# Mutating a minibinder against a Phycisphaerae acyl-CoA thioesterase

The target is an acyl-CoA thioesterase from Phycisphaerae.

Target sequence: MTPAPGSDPAPPPEGSTKISGPPALSGTTTLRVRYCECDPMGVAHHSAYAPWLEMGRTELLRTAGVSYARLEAGGTFLVVVLLELTFRRPALYDDVLEIRTGVRPGGRVKIEHTYEVVLGYRDLGSRPGRAAGLAASASPGDILAIGRTVLACVGEDGAVRALPEWLTARGQAAPGTTSPGARHGSR

Starting binder sequence: GYLEAKLIIKVELDKKDKLVLKSVEVEFSNGRKVKVDADSNVETKDVKFEKDDNKYTLTVKYTGKIKYVIIDIYLKFDGLDYVRKSKFNLRQ

Folding the sequences together gives this model.
């Protein structure tokens, strides 16, 4: 009954990046703030946010049936050339966060993502004293931070290269700009 | 040669928390360091620091030869010193 986890969705069997259509333009990833990500007061380090954004964008890519690891295995590398983080309110140990990730239209060699780091759940009753005041500084639904990344496509040698076509369609497509439903057919 | 990367860190200030920025120190993985005092705006070829009434903004540029950047933000809150330490590895 329980399927094998780790390969959902399965990568395309032919290695073609065009057969499943482009990735979704937005998505939400849920995570819980870990102890190792926090200072002794239970406040998440600013450096913890970059991996959270990475989870958001790599899971969004996975909606096309392709993991980032498979992309690299095929010789395509995406490197971050811009990371912008704006911190508004702290994330705390054991918070449940929603990383809401969006894709913006980009050029043929770059992909831009936007992010909202949103408080999903916080246990207010577990934090005494000064920590109780900090915990009350945000409520579920509040945006704790916002982010933006720009990734550039490079080859294994580090030289700038064009994105795979299906990624440019995702980043630049208005509806119907490339081989849209004709290849998928209505069945 | 190397692809240039940009890191932008913004922190919104909350004046009722009496947060005061003392300085920022940026260390590149090649050992180069840049220190920025809070009472000045700074612009070099690869580090820019700006502060206004409601936030500060740190911009750091680096190339693929630099594997990571360490940013230490030295703060006072209500008279107490502390440091927010961050290491940023942008996948290169």
């Amino acid at each position: 009954m329980t399927p094998a986890p780790g390969s959902d969705p399965a990568p395309p069997p032919e290695g073609s990046t065009k057969i499943s259509g482009p990735p979704a333009l937005s998505g939400t990833t849920t995570l819980r703030v870990r102890y190792c990500e926090c200072d002794p007061m239970g406040v998440a380090h600013h450096s913890a946010y970059a991996p959270w954004l990475e989870m958001g964008r790599t899971e969004l890519l996975r909606t096309a049936g392709v993991s980032y690891a498979r992309l690299e295995a095929g010789g395509t590398f995406l490197v971050v050339v811009l990371l912008e983080l704006t911190f508004r309110r702290p994330a705390l140990y054991d918070d449940v966060l929603e990383i809401r990730t969006g894709v913006r239209p980009g050029g043929r060699v770059k992909i831009e993502h936007t992010y909202e780091v949103v408080l999903g759940y916080r246990d207010l009753g577990s934090r005494p004293g000064r920590a109780a005041g900090l915990a009350a500084s945000a409520s579920p639904g509040d945006i704790l931070a916002i982010g933006r990344t720009v990734l550039a496509c490079v080859g294994e040698d580090g030289a700038v290269r064009a994105l795979p076509e299906w990624l440019t369609a995702r980043g630049q497509a208005a509806p119907g700009t490339t081989s849209p439903g004709a290849r998928h057919g209505s069945r | 040669g190397y692809l240039e990367a940009k890191l932008i860190i913004k922190v919104e200030l909350d004046k009722k928390d009496k947060l005061v920025l003392k300085s920022v120190e940026v260390e590149f993985s090649n050992g180069r360091k840049v220190k920025v005092d809070a009472d000045s705006n700074v612009e070099t070829k690869d580090v820019k620091f700006e502060k206004d009434d409601n936030k500060y903004t740190l911009t750091v540029k680096y190339t693929g030869k630099i594997k990571y950047v360490i940013i230490d933000i030295y703060l006072k809150f209500d008279g107490l010193d502390y440091v927010r330490k961050s290491k940023f590895n942008l996948r290169q």

All structures and outcomes here come from comparing computed predictions, and none has been measured.

## 1. L19F and T63K

With L19F and T63K, the modelled interface improves on the starting design, and this variant becomes the reference. In binder strand 2, L19 has no lasting contact with the target, whereas the larger F19 reaches target H46. Binder F77 also settles against target P90. Loop position 63 stays out of the interface, so the new ring is the likelier cause, although neither mutation is tested alone.

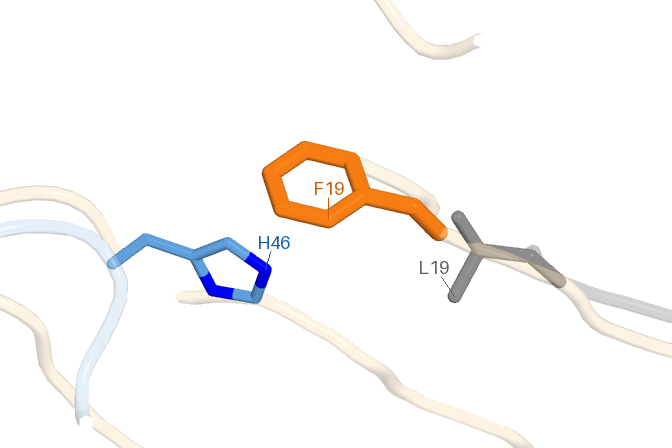
L19F beside target H46, with the old binder overlaid on the new pose, the old side chain gray, the new one orange and the target residue blue. Only one of the repeated predictions is pictured each time, with dashes for its possible hydrogen bonds; the description keeps to bonds found in a majority of the models.

## 2. A5K

A5K is predicted to be deleterious and is dropped. Both side chains at this strand 1 position rest on target V81, but the binder repositions: its F19 moves from target H46 to P90, which binder F77 no longer contacts. A long, charged lysine may suit the nonpolar valine less well than a compact alanine does.

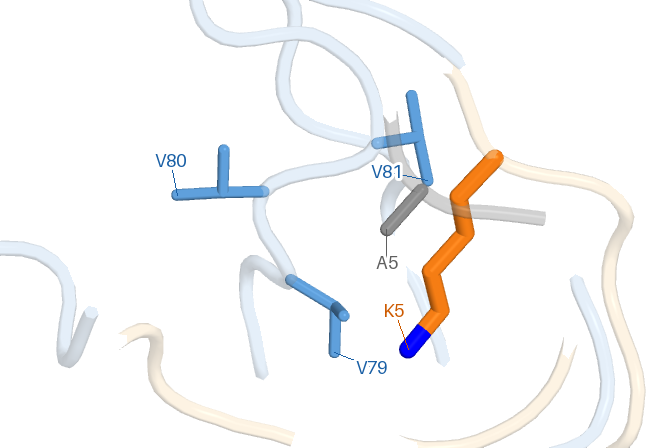
A5K with target V79, V80 and V81.

## 3. R84H

R84H comes out ahead in the prediction and is carried forward. In binder strand 7, arginine hydrogen-bonds to the backbone of target A44. Histidine instead hydrogen-bonds to target D39 and lies against both D39 and H45. Binder D78 also gains a hydrogen bond to the backbone of target L134. The compact ring probably suits this polar site by combining hydrogen bonding with a close fit.

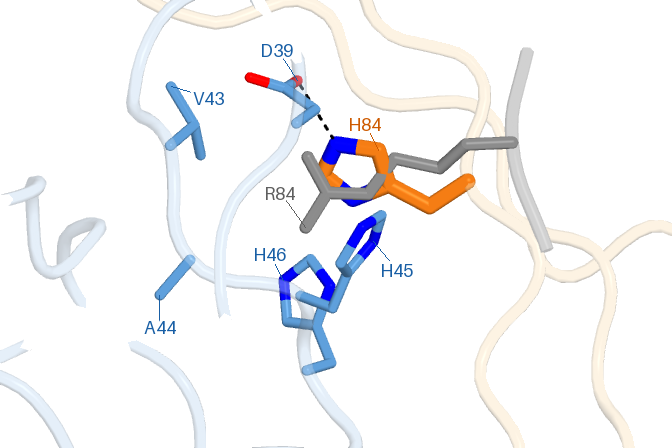
R84H with target D39, V43, A44, H45 and H46.

## 4. A5H, G64S and F77H

The modelled interface deteriorates with A5H, G64S and F77H, so the reference stands. In binder strand 6, F77 covers target R89, P90, L134 and S137, while histidine retains only L134. Binder H5 adds a hydrogen bond to the backbone of target V80, and loop position 64 remains uninvolved. The binder moves, taking its F19 and I73 off target H46. Reduced nonpolar contact at 77 is one plausible cause.

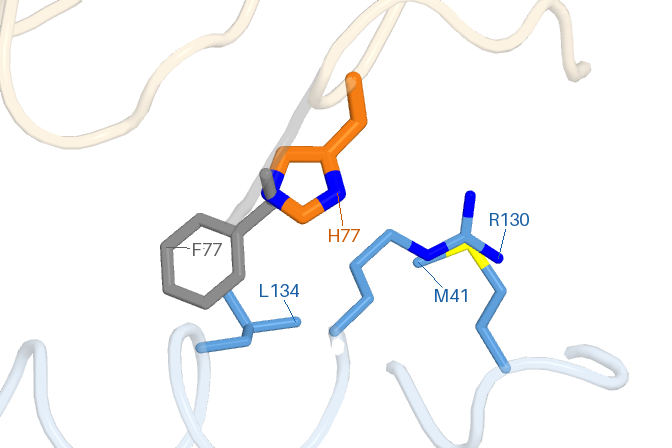
F77H with target M41, R130 and L134, the old binder overlaid on the new pose.

## 5. L75D, D78N and R91Q

Together, L75D, D78N and R91Q are predicted to be severely damaging and are discarded. Binder position 75 loses its light contact with target H46, and loop residue 78 trades its hydrogen bond to target L134 for a glancing contact with R130. Position 91 has no stable partner in either form. The binder sits differently, and its Y82 leaves target V43. Placing a charge where leucine borders the interface may contribute.

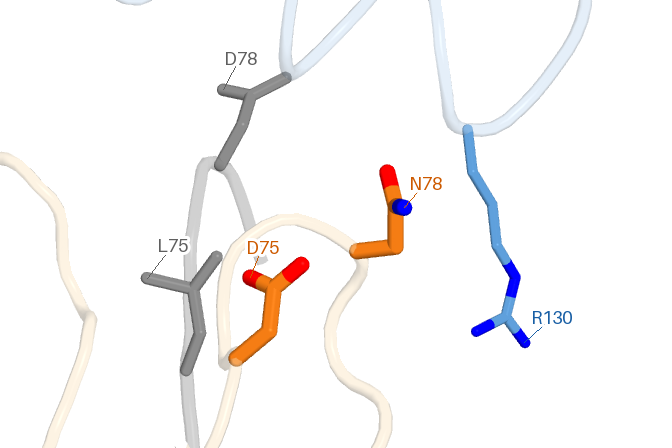
D78N and L75D with target R130, the old binder overlaid on the new pose.

## 6. I8N and E12W

The variant with I8N and E12W comes out far behind in the prediction. In the reference, binder I8 lies against target L82 and E84 and forms backbone hydrogen bonds with L83 and L85, pairing strand 1 with the target's strand. Asparagine keeps only the L82 contact, and the binder is displaced. Binder W12 preserves the backbone bond to target F87 but cannot replace the glutamate's salt bridge to R88. Either loss could matter.

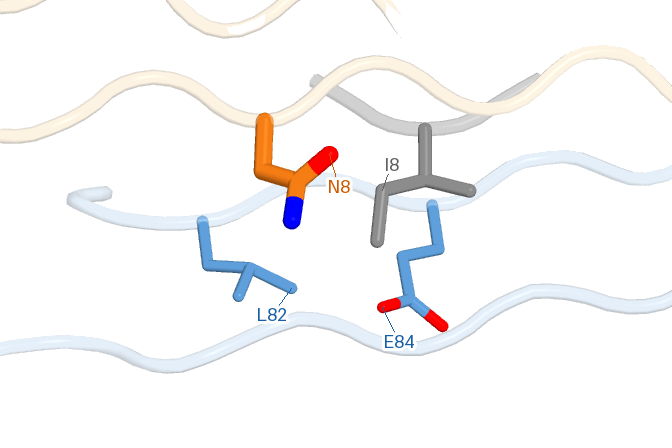
I8N with target L82 and E84, the old binder overlaid on the new pose.

## 7. D78Y, H84S and L90I

Combining D78Y, H84S and L90I is predicted to be deleterious. Binder S84 hydrogen-bonds to target H45 but gives up D39. Binder Y78 leans on target L134 and S137 without the former hydrogen bond, and loop residue 90 switches from target L83 to V80. Binder F88 also loses target H46. New contacts from binder L80 apparently do not compensate, and the reference is unchanged.

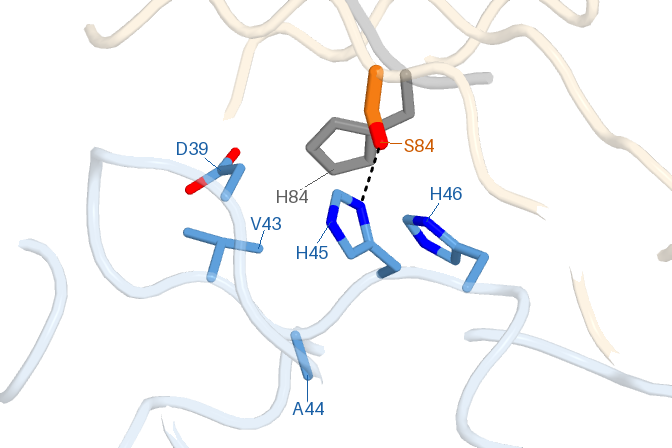
H84S with target D39, V43, A44, H45 and H46.

## 8. F49Y

With F49Y alone, the modelled interface deteriorates. Neither ring at this strand 4 position engages the target. Binder D78 loses its hydrogen bond to target L134, but the contacts do not explain how the added hydroxyl leads to that.

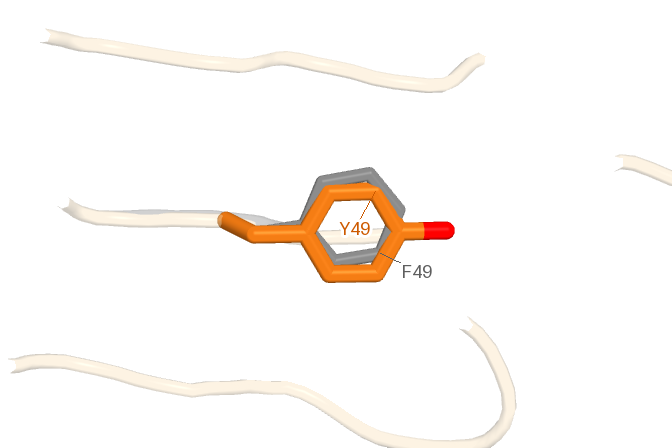
F49Y, with no target residue close enough to be drawn.

## 9. I9T and Y82A

I9T with Y82A is predicted to be strongly deleterious. In binder strand 7, Y82 covers target M41 and V43, whereas alanine only grazes D39. Binder T9 keeps the isoleucine's contact with target F87, though neighbouring binder K10 loses its salt bridge to target E84. Uncovering the nonpolar M41 and V43 patch is a plausible cost, but the threonine may share responsibility.

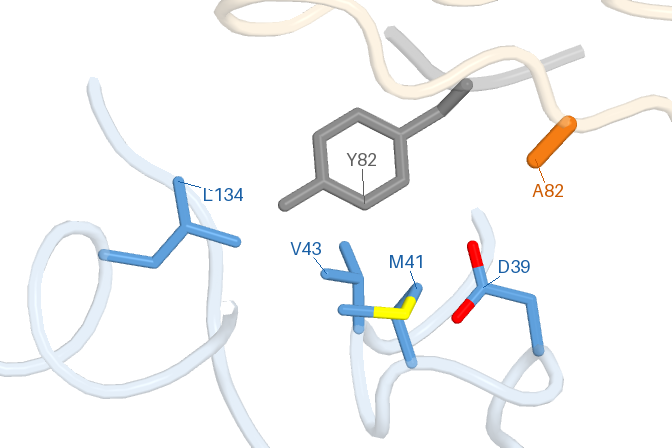
Y82A with target D39, M41, V43 and L134.

## 10. I8Y and F77N

After I8Y and F77N, the modelled interface deteriorates sharply. Binder Y8 preserves the isoleucine's contacts, including the backbone pairing. Binder N77, however, only brushes target R130 and L134, giving up the phenylalanine's broad coverage. Binder F19 also leaves target H46. This suggests that a small polar side chain is a poor match near target P90 and L134, though it is not tested separately.

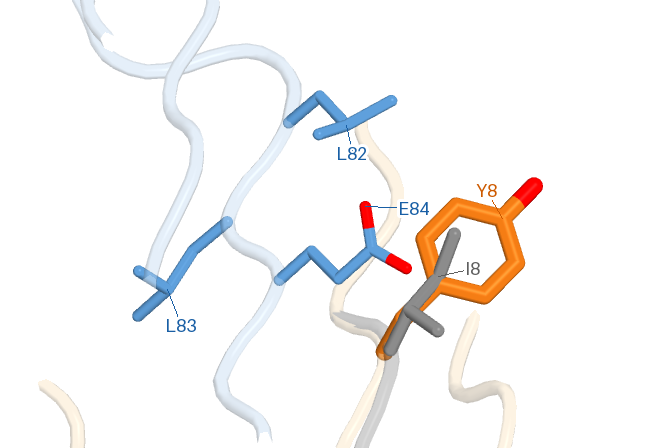
I8Y with target L82, L83 and E84.

## 11. E4P and L75V

E4P and L75V are predicted to be neutral together and are not kept. Before and after, binder position 4 only skims target V81, as position 75 does target H46. Such marginal contact may explain why even proline, usually awkward in a strand, is accommodated this close to the start of the chain.

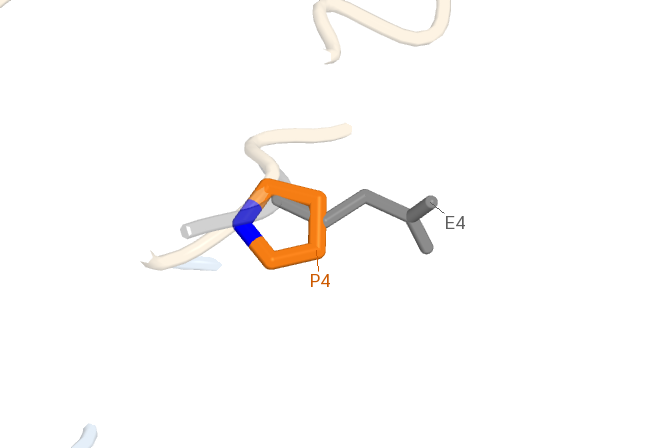
E4P, with no target residue close enough to be drawn.

## 12. G64S and F77I

The G64S and F77I variant comes out about level in the prediction, leaving the reference in place. Binder position 64 again has no stable target contact. Binder I77 gives up target R89 and S137 but keeps P90 and L134, which suggests that these nonpolar residues are the important part of the patch.

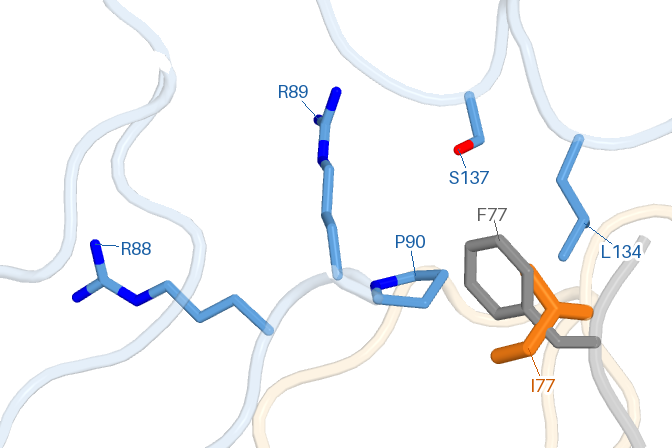
F77I with target R88, R89, P90, L134 and S137.

## 13. L80E

L80E is predicted to be tolerated, with no clear gain, and is not adopted here. In binder strand 7, leucine makes only faint contact with target M41 and R130, and glutamate makes none that persists. There seems to be little to lose at this position.

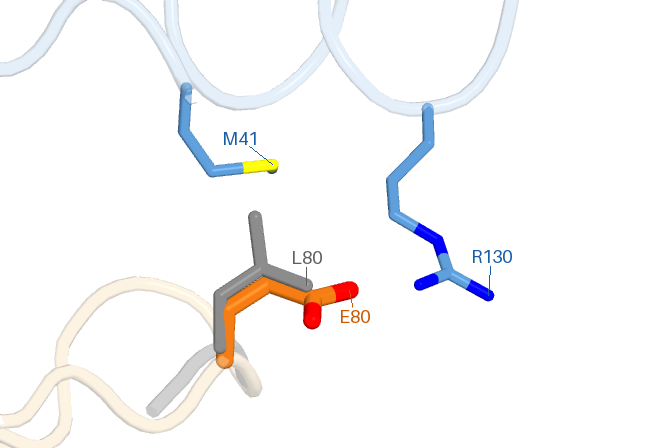
L80E with target M41 and R130.

## 14. V11L, F77L and L80E

V11L, F77L and L80E are jointly predicted to be beneficial, and all three enter the reference. Binder L77 holds target P90 and L134, position 11 still only grazes target F87, and E80 has no stable partner. The gains appear elsewhere: binder L13 meets target F87, binder L75 rests on target H46, and binder D14 forms a salt bridge with target R89.

These seem to outweigh the contacts lost by binder I73 and S86. Since L80E alone is neutral, the benefit probably involves one or both new leucines.

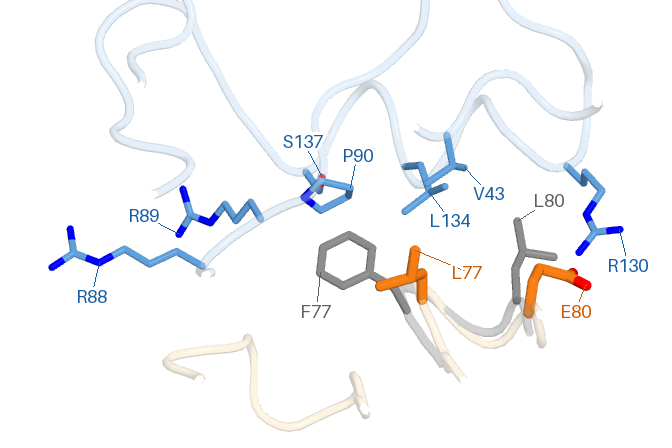
F77L and L80E with target residues including R89, P90, R130 and L134.

## 15. I9F and E12R

I9F and E12R put the design far behind the new reference in the prediction. Binder R12 loses the salt bridge to target R88, the backbone bond to F87 and the contact with T86. Binder F9 moves from target F87 to L83 and L85, while binder L13 loses target F87 and R88. Repulsion between the two arginines may loosen this end of the pairing, though the bulkier F9 could also contribute.

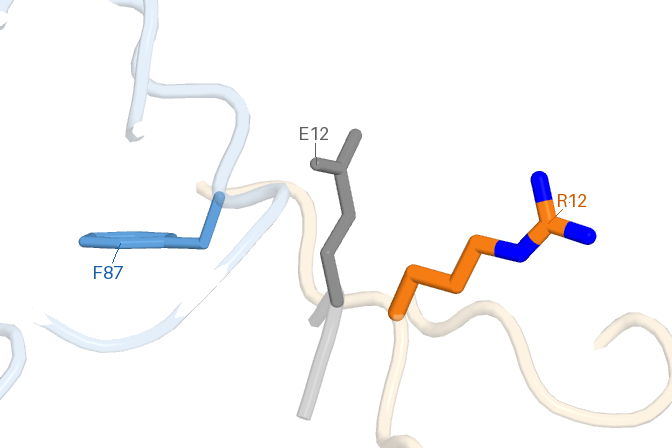
E12R with target F87, the old binder overlaid on the new pose.

## 16. H84Y and Q92N

The pair H84Y and Q92N is predicted to be damaging. Binder Y84 keeps target H45 and hydrogen-bonds to H46, but loses D39 and V43. At the binder's C-terminus, Q92 hydrogen-bonds to target R57 and lies against Y68 and L78. Asparagine retains only Y68, plausibly because it is one methylene shorter.

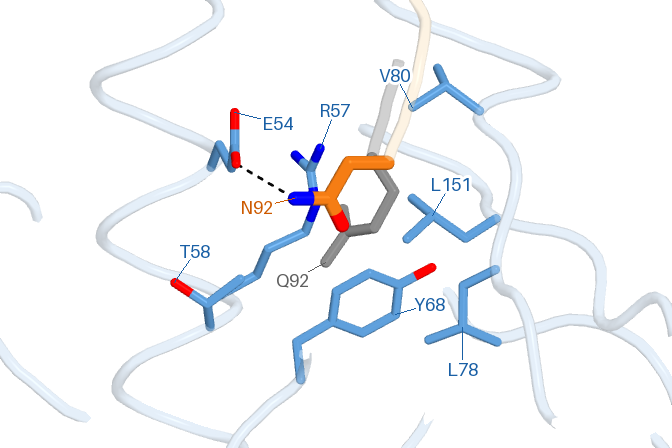
Q92N with target residues including R57, Y68 and L78.

## 17. H84R and Q92I

With H84R and Q92I, the modelled interface deteriorates greatly, and the reference stands. Binder R84 forms a salt bridge with target D39 and keeps V43, but loses H45. The side chain of binder I92 cannot hydrogen-bond to target R57 and only brushes V79 and V80. Variant 3 already favors histidine over arginine, and losing the glutamine's contacts may add to the cost.

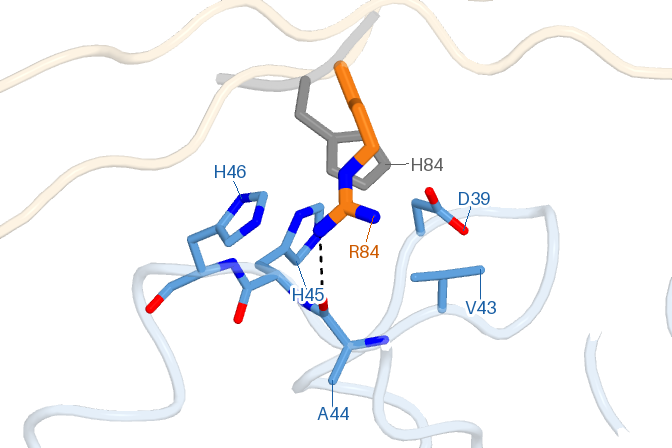
H84R with target D39, V43, A44, H45 and H46.

## The resulting design

The best design is variant 14, whose modelled interface is confidently predicted and far better than that of the start. It carries V11L, L19F, T63K, F77L, L80E and R84H.

Final binder sequence: GYLEAKLIIKLELDKKDKFVLKSVEVEFSNGRKVKVDADSNVETKDVKFEKDDNKYTLTVKYKGKIKYVIIDIYLKLDGEDYVHKSKFNLRQ

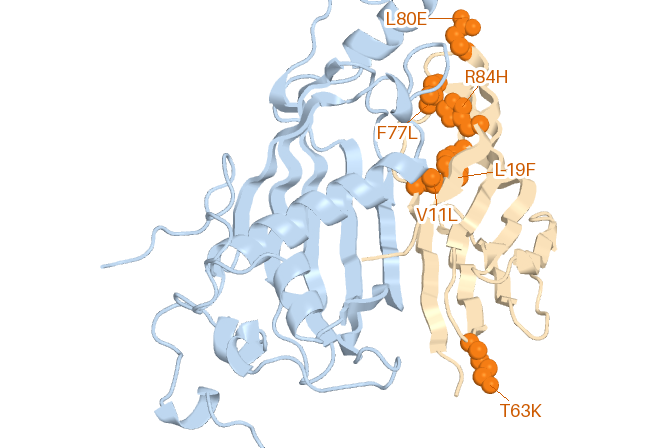
The whole final complex, with the target pale blue, the binder pale orange and side chains that differ from the start as orange spheres.

## What this target wants from a binder

The predictions favor a binder strand whose K6, I8 and K10, followed by loop residue E12, pair through the backbone with target V81, L83, L85 and F87. Isoleucines at binder positions 8 and 9 suit this stretch, while acidic residues at 12 and 14 complement target R88 and R89.

Nearby, they favor nonpolar cover: binder F19 and L75 on target H46, a hydrophobic residue at binder position 77 on target P90 and L134, and the ring of binder Y82 on target M41 and V43. The preferred polar contacts are binder H84 with target D39 and H45, and binder Q92 with target R57. Histidine at 84 has the most direct support, since most other preferences rest on combined mutations.

On the binder, the predictions argue against lysine at 5 and tyrosine at 49. With less certainty, they disfavor small polar residues at 8 or 9, losing the acid at 12, aspartate at 75, polar residues at 77, truncating Y82, and replacing Q92 with a shorter or nonpolar side chain.